Engineer: How does a nanobody grip a site that mixes exposed hydrophobic side chains with arginines and glutamates? The target is a gammaproteobacterial phosphoribosylglycinamide formyltransferase.

Target sequence: MAFEIVVLVSGFGSNLQALIDAAKAHPDQYRIKAVICNRPQAYALERARQANIPYFTICAAAGQTRESYDQQLNQQLETLQPDLIVMAGFMRILSAGFTEKWQHKLINIHPSLLPKYPGLNTHQRALDARDAIHGISIHYVNAEVDGGPVIAQAQLEIKSQDSAETLAQRIHELEHQLLPAVVLAIATKKIHYNLAHHQVTFLGDEIQAPLSLENLYRAKSTD

Starting nanobody: QVQLVESGGGLVQAGGSLRLSCAASGRTSSIYEMGWFRQAPGKEREFVAAIEWEGGFTYYADSVKGRFTISRDNAKNTVYLQMNSLKPEDTAVYYCAADVIREDDPGYDLLSYWGQGTQVTVSS

The two are predicted to dock like this:
């Protein structure tokens, strides 16, 4: 049986498209079982439709509590029974109950070199701090905002002429490489999360630093 | 609170052009995305175009790709919709929408705000 993922999105969905493209290129490695969006009109839904992937919208009602919304999301996920849940531009902080239930198979992509810049506006924050490098992190999700164990990172040099917009565009290019590589490595059991010990392992060994694209590509070639 | 004011609608012949503007005011520092929807008589409201605020990424409904261009002026918190090669089927009320991050809620949920709409009529 193919490894099945569910992707959570809120907006443009460029990372979803990268996962769709990788699934087409590696159809025996994983498939996207469904896309769930918390906005009814997000472009990511059109990407799912064009790829013939089932999609669901679960939008918060006015005044709905986080816990009540997350129960709706949980009910959909229990029906789908995914092997992995990928938050790819999902603009919502999930409740502690939800994350505790799913944290063994819930990952997020975040546009910073965590632990730097949890939360929003990471590109401008890196520019304001005059950082020399910026990047992305993929991590397992726990109850803290952007606080779970980091799996992998990719970085780039900040250029003197970068604005938040140009930096975001260059970061998106890295995201589109790193996220499919991590999902493929999880789907082929090269990455494993030992929740009881809060350990990420790669090829059977606890990682001592976030994995790089080079680590992931080298492992892919030993299949 | 965010308020949206559209302008630039009107009557135009097929093949012509119009430029819509939407100015956002109020608590605009948390804008995540702005865009345009339209609703023709007897039809459901449909997506037209949007621009993601941080990265400047634009996206369009298939029916308008190549003819419409969305752009923004961050200093003015304004988005524009340049509509070229207009067709009678583009006739609709055009609504500006903004998605705003709820900074006063630890959930960081998005709230949608809508303008009053501006009529675009394309005559054959």
């Amino acid at each position: 049986m193919a490894f099945e993922i569910v992707v959570l999105v809120s907006g443009f969905g460029s990372n979803l498209q990268a996962l769709i493209d990788a699934a087409k290129a590696h159809p025996d490695q994983y498939r996207i079982k469904a896309v769930i969006c918390n906005r009814p009109q997000a472009y990511a839904l059109e990407r799912a439709r064009q790829a013939n992937i089932p999609y669901f919208t679960i939008c918060a009602a006015a005044g709905q509590t986080r816990e009540s919304y997350d129960q709706q999301l949980n009910q959909q996920l229990e029906t789908l029974q995914p092997d992995l849940i990928v938050m790819a531009g999902f603009m919502r902080i999930l409740s502690a109950g939800f994350t505790e239930k799913w944290q063994h198979k819930l990952i997020n992509i975040h546009p910073s070199l965590l632990p730097k810049y949890p939360g929003l506006n990471t590109h401008q924050r890196a520019l304001d701090a005059r950082d020399a490098i910026h990047g992305i992190s993929i991590h397992y999700v726990n109850a803290e905002v952007d606080g779970g164990p980091v799996i992998a990172q990719a970085q780039l040099e900040i250029k003197s002429q970068d604005s938040a917009e140009t930096l975001a565009q260059r970061i998106h290019e890295l995201e589109h490489q790193l996220l499919p590589a991590v999902v493929l490595a999880i789907a082929t059991k090269k990455i494993h999360y030992n929740l009881a010990h809060h350990q990420v392992t790669f090829l059977g060994d606890e990682i001592q630093a976030p994995l790089s694209l080079e680590n992931l590509y080298r492992a892919k070639s030993t299949d | 609170q965010v308020q949206l004011v559209e302008s630039g609608g009107g009557l135009v012949q097929a093949g012509g052009s119009l430029r819509l503007s939407c100015a956002a005011s109020g608590r605009t520092s948390s804008i995540y995305e702005m865009g345009w929807f339209r609703q023709a008589p007897g039809k459901e409201r449909e997506f037209v175009a949007a621009i993601e605020w941080e990265g400047g990424f634009t996206y369009y409904a298939d029916s308008v790709k190549g003819r419409f261009t969305i752009s923004r002026d961050n200093a003015k918190n304004t988005v524009y919709l340049q509509m070229n090669s207009l067709k009678p089927e583009d006739t609709a009320v055009y609504y500006c929408a903004a998605d705003v991050i709820r900074e006063d809620d630890p959930g960081y949920d998005l709230l949608s705000y809508w303008g009053q709409g501006t009529q675009v009529t394309v005559s054959s």

Analyst: Its CDR2 meets the target's Phe12 and the helix bearing Gln169, while CDR3 lies against Met91, Ile93 and Leu120 and pairs with Arg39, Arg66 and Arg92. Numbering is sequential along each chain. All structures and binding effects here are predictions, not experimental findings.

Engineer: With that design as the reference, would you expect E33Y+Y108E to loosen its hold?

Analyst: No, the predicted hold is about the same. Binder position 33 trades a salt bridge with target Arg39 for packing on Phe12, while position 108 loses Ile93 and Leu120. New Phe12 contacts from the binder's Ala50 and Glu52 may compensate. The reference stays.

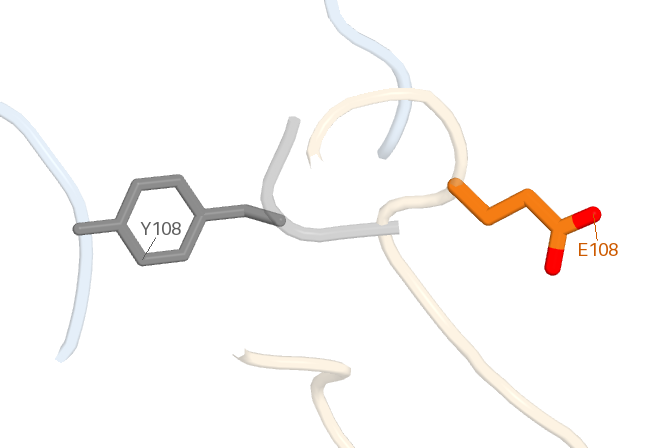
Y108E, with no target residue near enough to draw; close-ups show old side chains in gray, new ones in orange and target residues in blue. Throughout, dashed lines are the polar contacts of just the one model drawn; the text counts only contacts that most of the models share.

Engineer: Is binding preserved in the Y59R variant?

Analyst: No, predicted binding falls. The binder's Tyr59 rests against target Phe12 and Tyr43, an aromatic patch that probably suits a ring better than a flexible cation. Arginine's placement is too uncertain to say more.

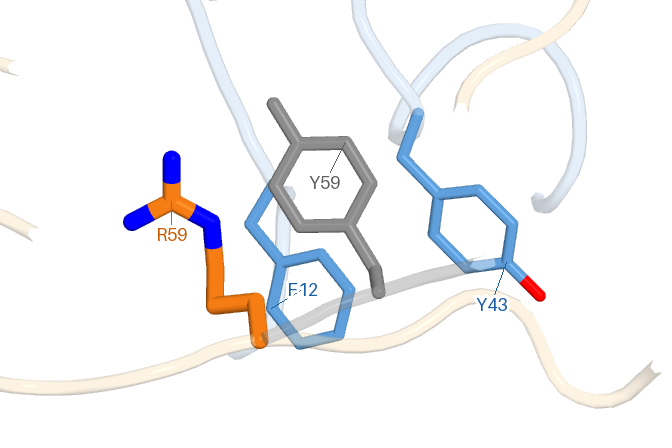
Y59R beside target Phe12 and Tyr43.

Engineer: Should E54I+G107H keep, gain or lose binding?

Analyst: It is likely to lose binding. The binder's Glu54 packs against target His123, which isoleucine only grazes. His107 keeps the backbone hydrogen bond to target Ile93 and adds contact with Arg66. Neither change can be blamed alone.

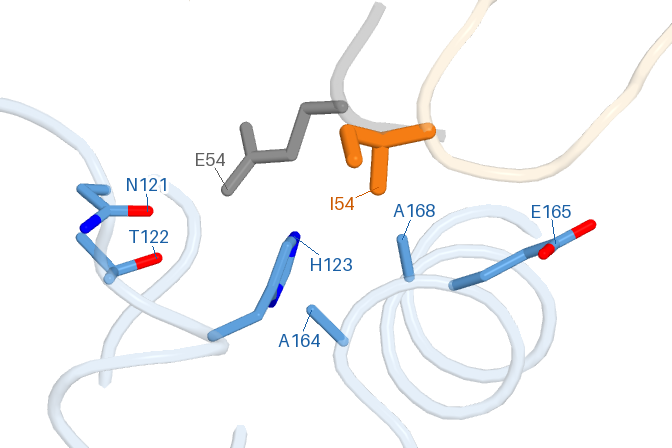
E54I with target His123, Ala164, Glu165 and Ala168.

Engineer: What is your best estimate for G55A?

Analyst: It strengthens binding, by this estimate. The binder keeps its backbone hydrogen bond to target Gln169, and both Ala55 and Glu54 now touch target Ala168. The added methyl plausibly fills a small gap against the helix. This becomes the reference.

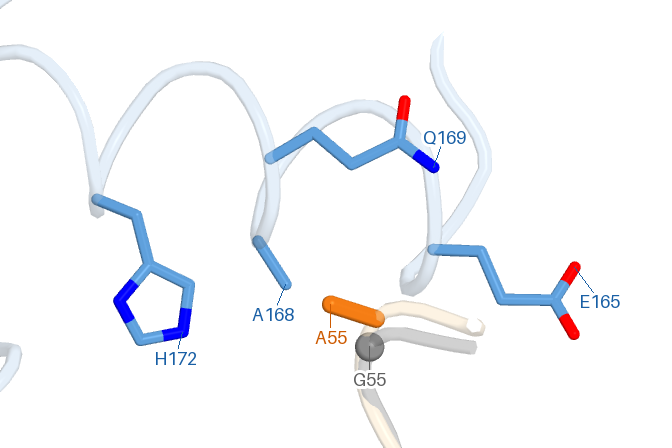
G55A near target Ala168, Gln169 and His172.

Engineer: Would you expect P106E to loosen the hold?

Analyst: No, it is predicted to tighten it, and is carried forward. Proline and glutamate both merely brush target Arg66 and Ile93, but the binder's Asp104 gains a salt bridge with Arg66. Removing proline's backbone constraint may let the loop settle differently.

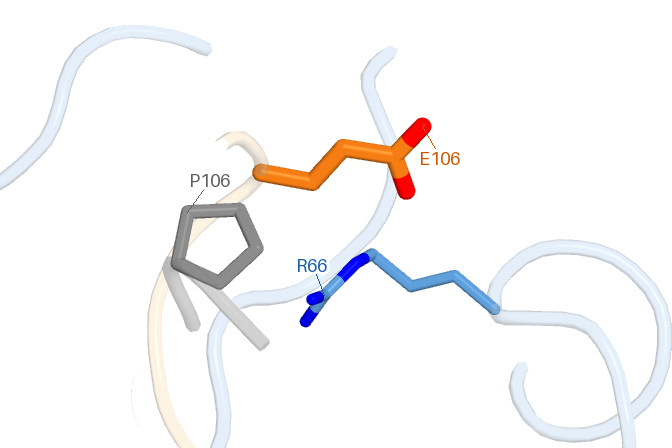
P106E near target Arg66.

Engineer: Does binding survive D99N+L110I?

Analyst: Predicted binding drops sharply. Binder position 99 exchanges its salt bridge to target Arg39 for a hydrogen bond. Ile110 keeps Met91 but loses Arg39, and the binder's Tyr32 leaves Met91. Lost charge, altered branching or both could be responsible.

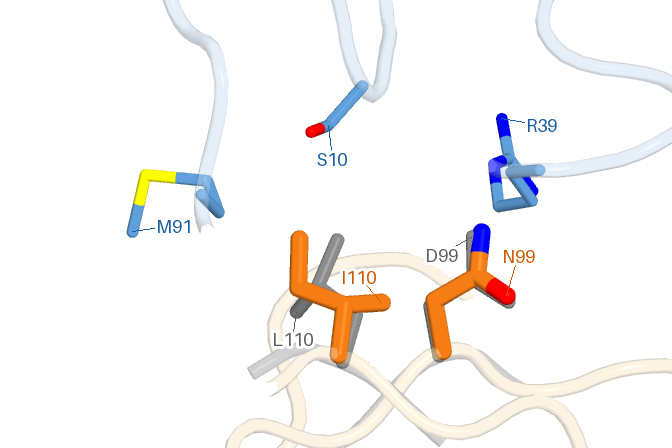
D99N+L110I with target Ser10, Arg39 and Met91.

Engineer: Is E54R+G107L expected to keep, gain or lose binding?

Analyst: It is likely to lose a great deal. Binder residue 54 moves from target His123 and Ala168 to Asn121, and Leu107 presses on Ile93, which glycine only skims. The pose shifts: despite new contacts elsewhere, the binder's Ala55 loses Ala168 and Gln169, and Tyr59 loses Tyr43. Either larger side chain might displace it.

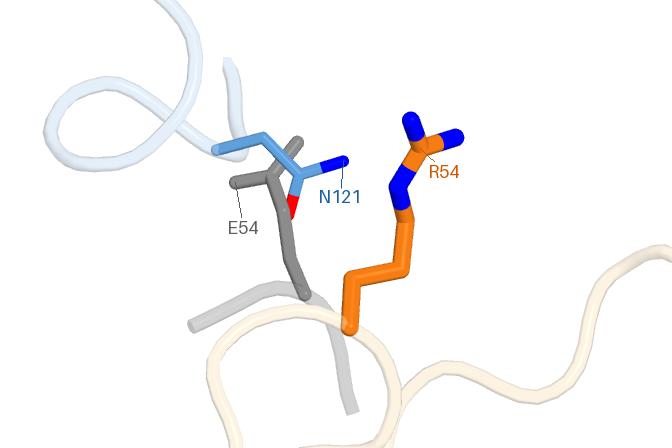
E54R beside target Asn121.

Engineer: Would you estimate that A55Q strengthens, weakens or preserves binding?

Analyst: It weakens it greatly, by this estimate. Glutamine still touches target Ala168 and hydrogen-bonds to His172, but the backbone bond to Gln169 disappears. The space seems to fit a methyl and little more.

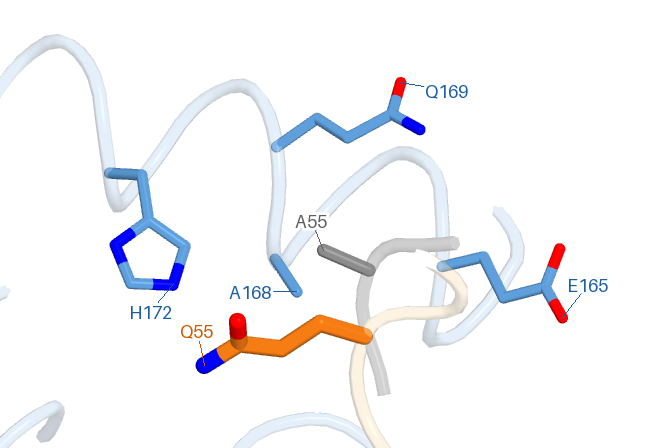
A55Q near target Ala168, Gln169 and His172.

Engineer: Would E103V+L110M loosen the hold?

Analyst: Yes, in the prediction. The shorter Val103 hardly reaches target Leu120, where glutamate packs, and the binder's Asp104 loses its Arg66 bridge. Met110 retains leucine's partners, Arg39 and Met91. The visible losses lie around 103, though neither change is isolated.

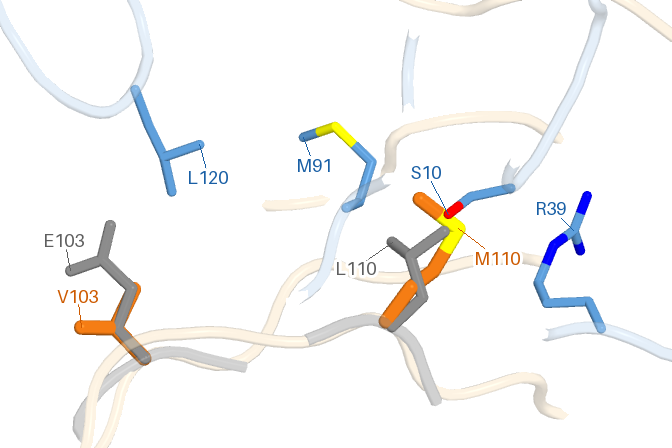
E103V+L110M with target Arg39, Met91 and Leu120.

Engineer: Is binding preserved with D99T+S112D?

Analyst: Preserved and improved, as modelled, making this the reference. The salt bridge to target Arg39 passes from binder position 99 to 112, where serine makes little contact. Thr99 packs on that arginine and hydrogen-bonds to it. The pair gains even though binder Trp114 leaves target Gln41 and binder Asp62 nears the like-charged Glu46.

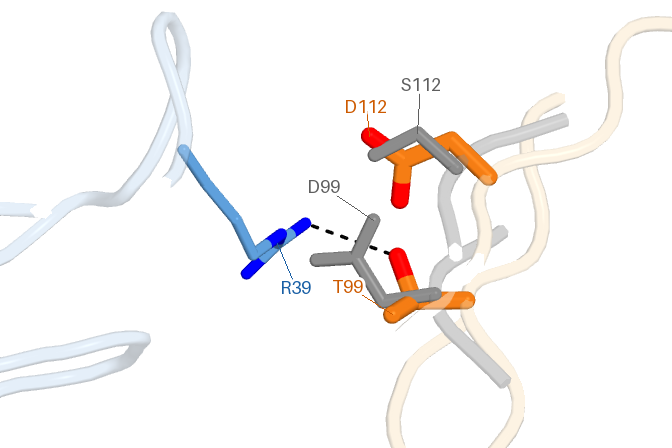
D99T+S112D around target Arg39.

Engineer: Should E52D keep, gain or lose binding?

Analyst: It is likely to keep it. The binder's Glu52 only skims target Phe12, so the shorter aspartate, with no lasting contact, gives up little. The reference stands.

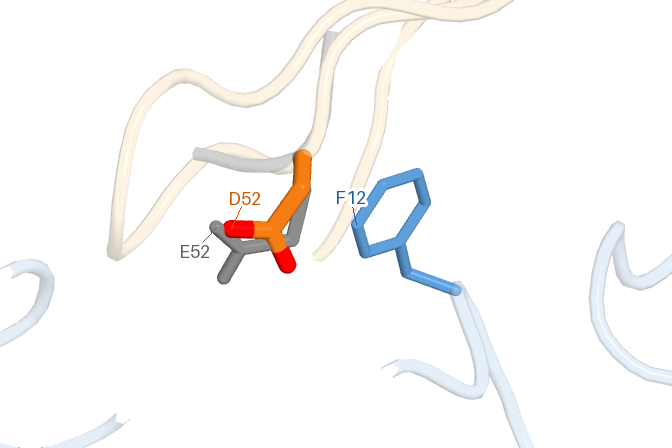
E52D near target Phe12.

Engineer: How do you estimate G56S+I101K affects binding?

Analyst: It weakens it, by this estimate. Binder Ser56 hydrogen-bonds to target Glu165, which glycine scarcely touches. Lys101 keeps isoleucine's Met91 contact and bonds to Asn121, and binder Glu54 bonds to His123. However, the binder's Arg72 loses its salt bridge to Glu165, which may outweigh those additions.

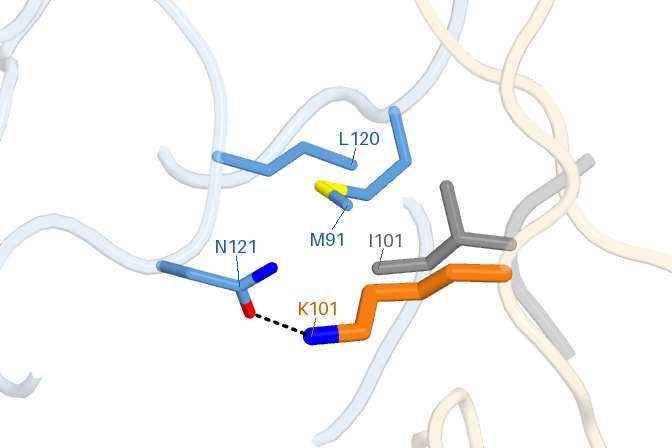
I101K with target Met91, Leu120 and Asn121.

Engineer: Would you expect F57I to loosen the hold?

Analyst: No, the computed hold is essentially unchanged, and the reference stays. Isoleucine keeps target Phe12 but gives up Gln169 and His172, while binder Asp62 moves clear of target Glu46. Covering Phe12 may be this position's main job.

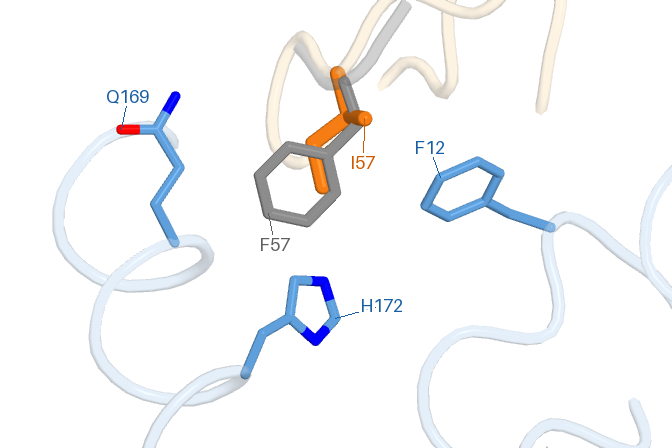
F57I with target Phe12, Gln169 and His172.

Engineer: Is binding preserved with T99V?

Analyst: Yes, essentially preserved in the prediction, so threonine stays. Valine has a similar shape and still packs on target Arg39 without the hydrogen bond, suggesting that shape matters more than the hydroxyl.

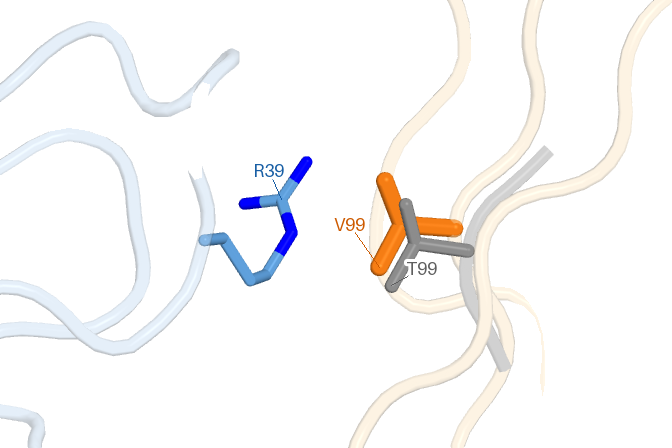
T99V beside target Arg39.

Engineer: And is T99D expected to keep, gain or lose binding?

Analyst: It is likely to lose binding, although a salt bridge to target Arg39 replaces the hydrogen bond. With binder Asp112 already present, a second carboxylate may add more repulsion and desolvation cost than attraction. In this background, threonine itself is favored over aspartate.

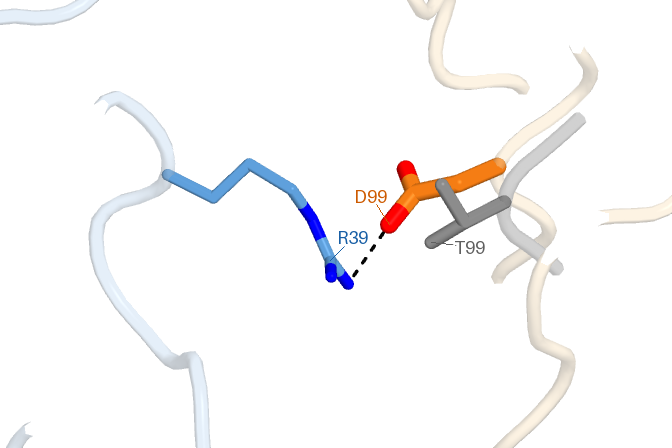
T99D beside target Arg39.

Engineer: What is your estimate for L110W+D112Q?

Analyst: Much weaker binding, by this estimate. Binder Gln112 gives up the salt bridge to target Arg39. Trp110 keeps Arg39 and Met91 and adds Ser10, while the binder's Tyr32 leaves Met91 for a hydrogen bond to Phe12's backbone. Crowding and lost charge could both contribute.

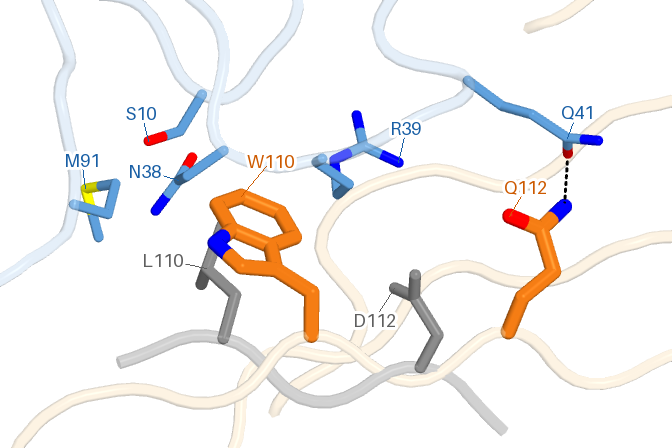
L110W+D112Q with target Ser10, Arg39, Gln41 and Met91.

Engineer: Which design comes out best?

Analyst: The one carrying G55A+D99T+P106E+S112D, predicted to bind far better than the start, with a confidently modelled interface.

Its sequence: QVQLVESGGGLVQAGGSLRLSCAASGRTSSIYEMGWFRQAPGKEREFVAAIEWEAGFTYYADSVKGRFTISRDNAKNTVYLQMNSLKPEDTAVYYCAATVIREDDEGYDLLDYWGQGTQVTVSS

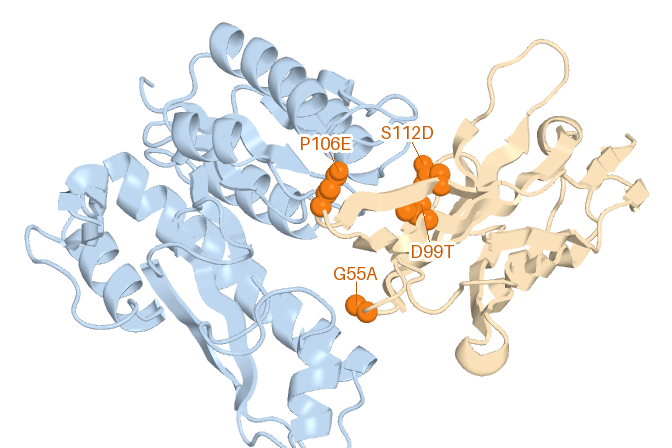
The final complex, with the target pale blue, the binder pale orange and changed side chains as orange spheres.

Engineer: So what does this target want from a binder?

Analyst: The predictions favor hydrophobic cover with well-placed acids around it. In CDR2, that means Tyr59 on the target's Phe12 and Tyr43, phenylalanine or isoleucine at 57, and a small Ala55 against the helix, its backbone bonded to Gln169. The binder's Tyr32, Ile101, Tyr108 and Leu110 cover target Met91.

Target Arg39 is best served by threonine or valine at binder position 99, with Asp112 supplying charge alongside Glu33. The binder's Asp104, Asp109 and Arg72 pair with target Arg66, Arg92 and Glu165 respectively, and glutamate is favored over proline at 106.

Avoid arginine at 59, glutamine at 55 and aspartate at 99 alongside Asp112. Every variant altering binder Glu54, Gly107 or Leu110 also fares worse, though always with a second change, so that warning is less certain.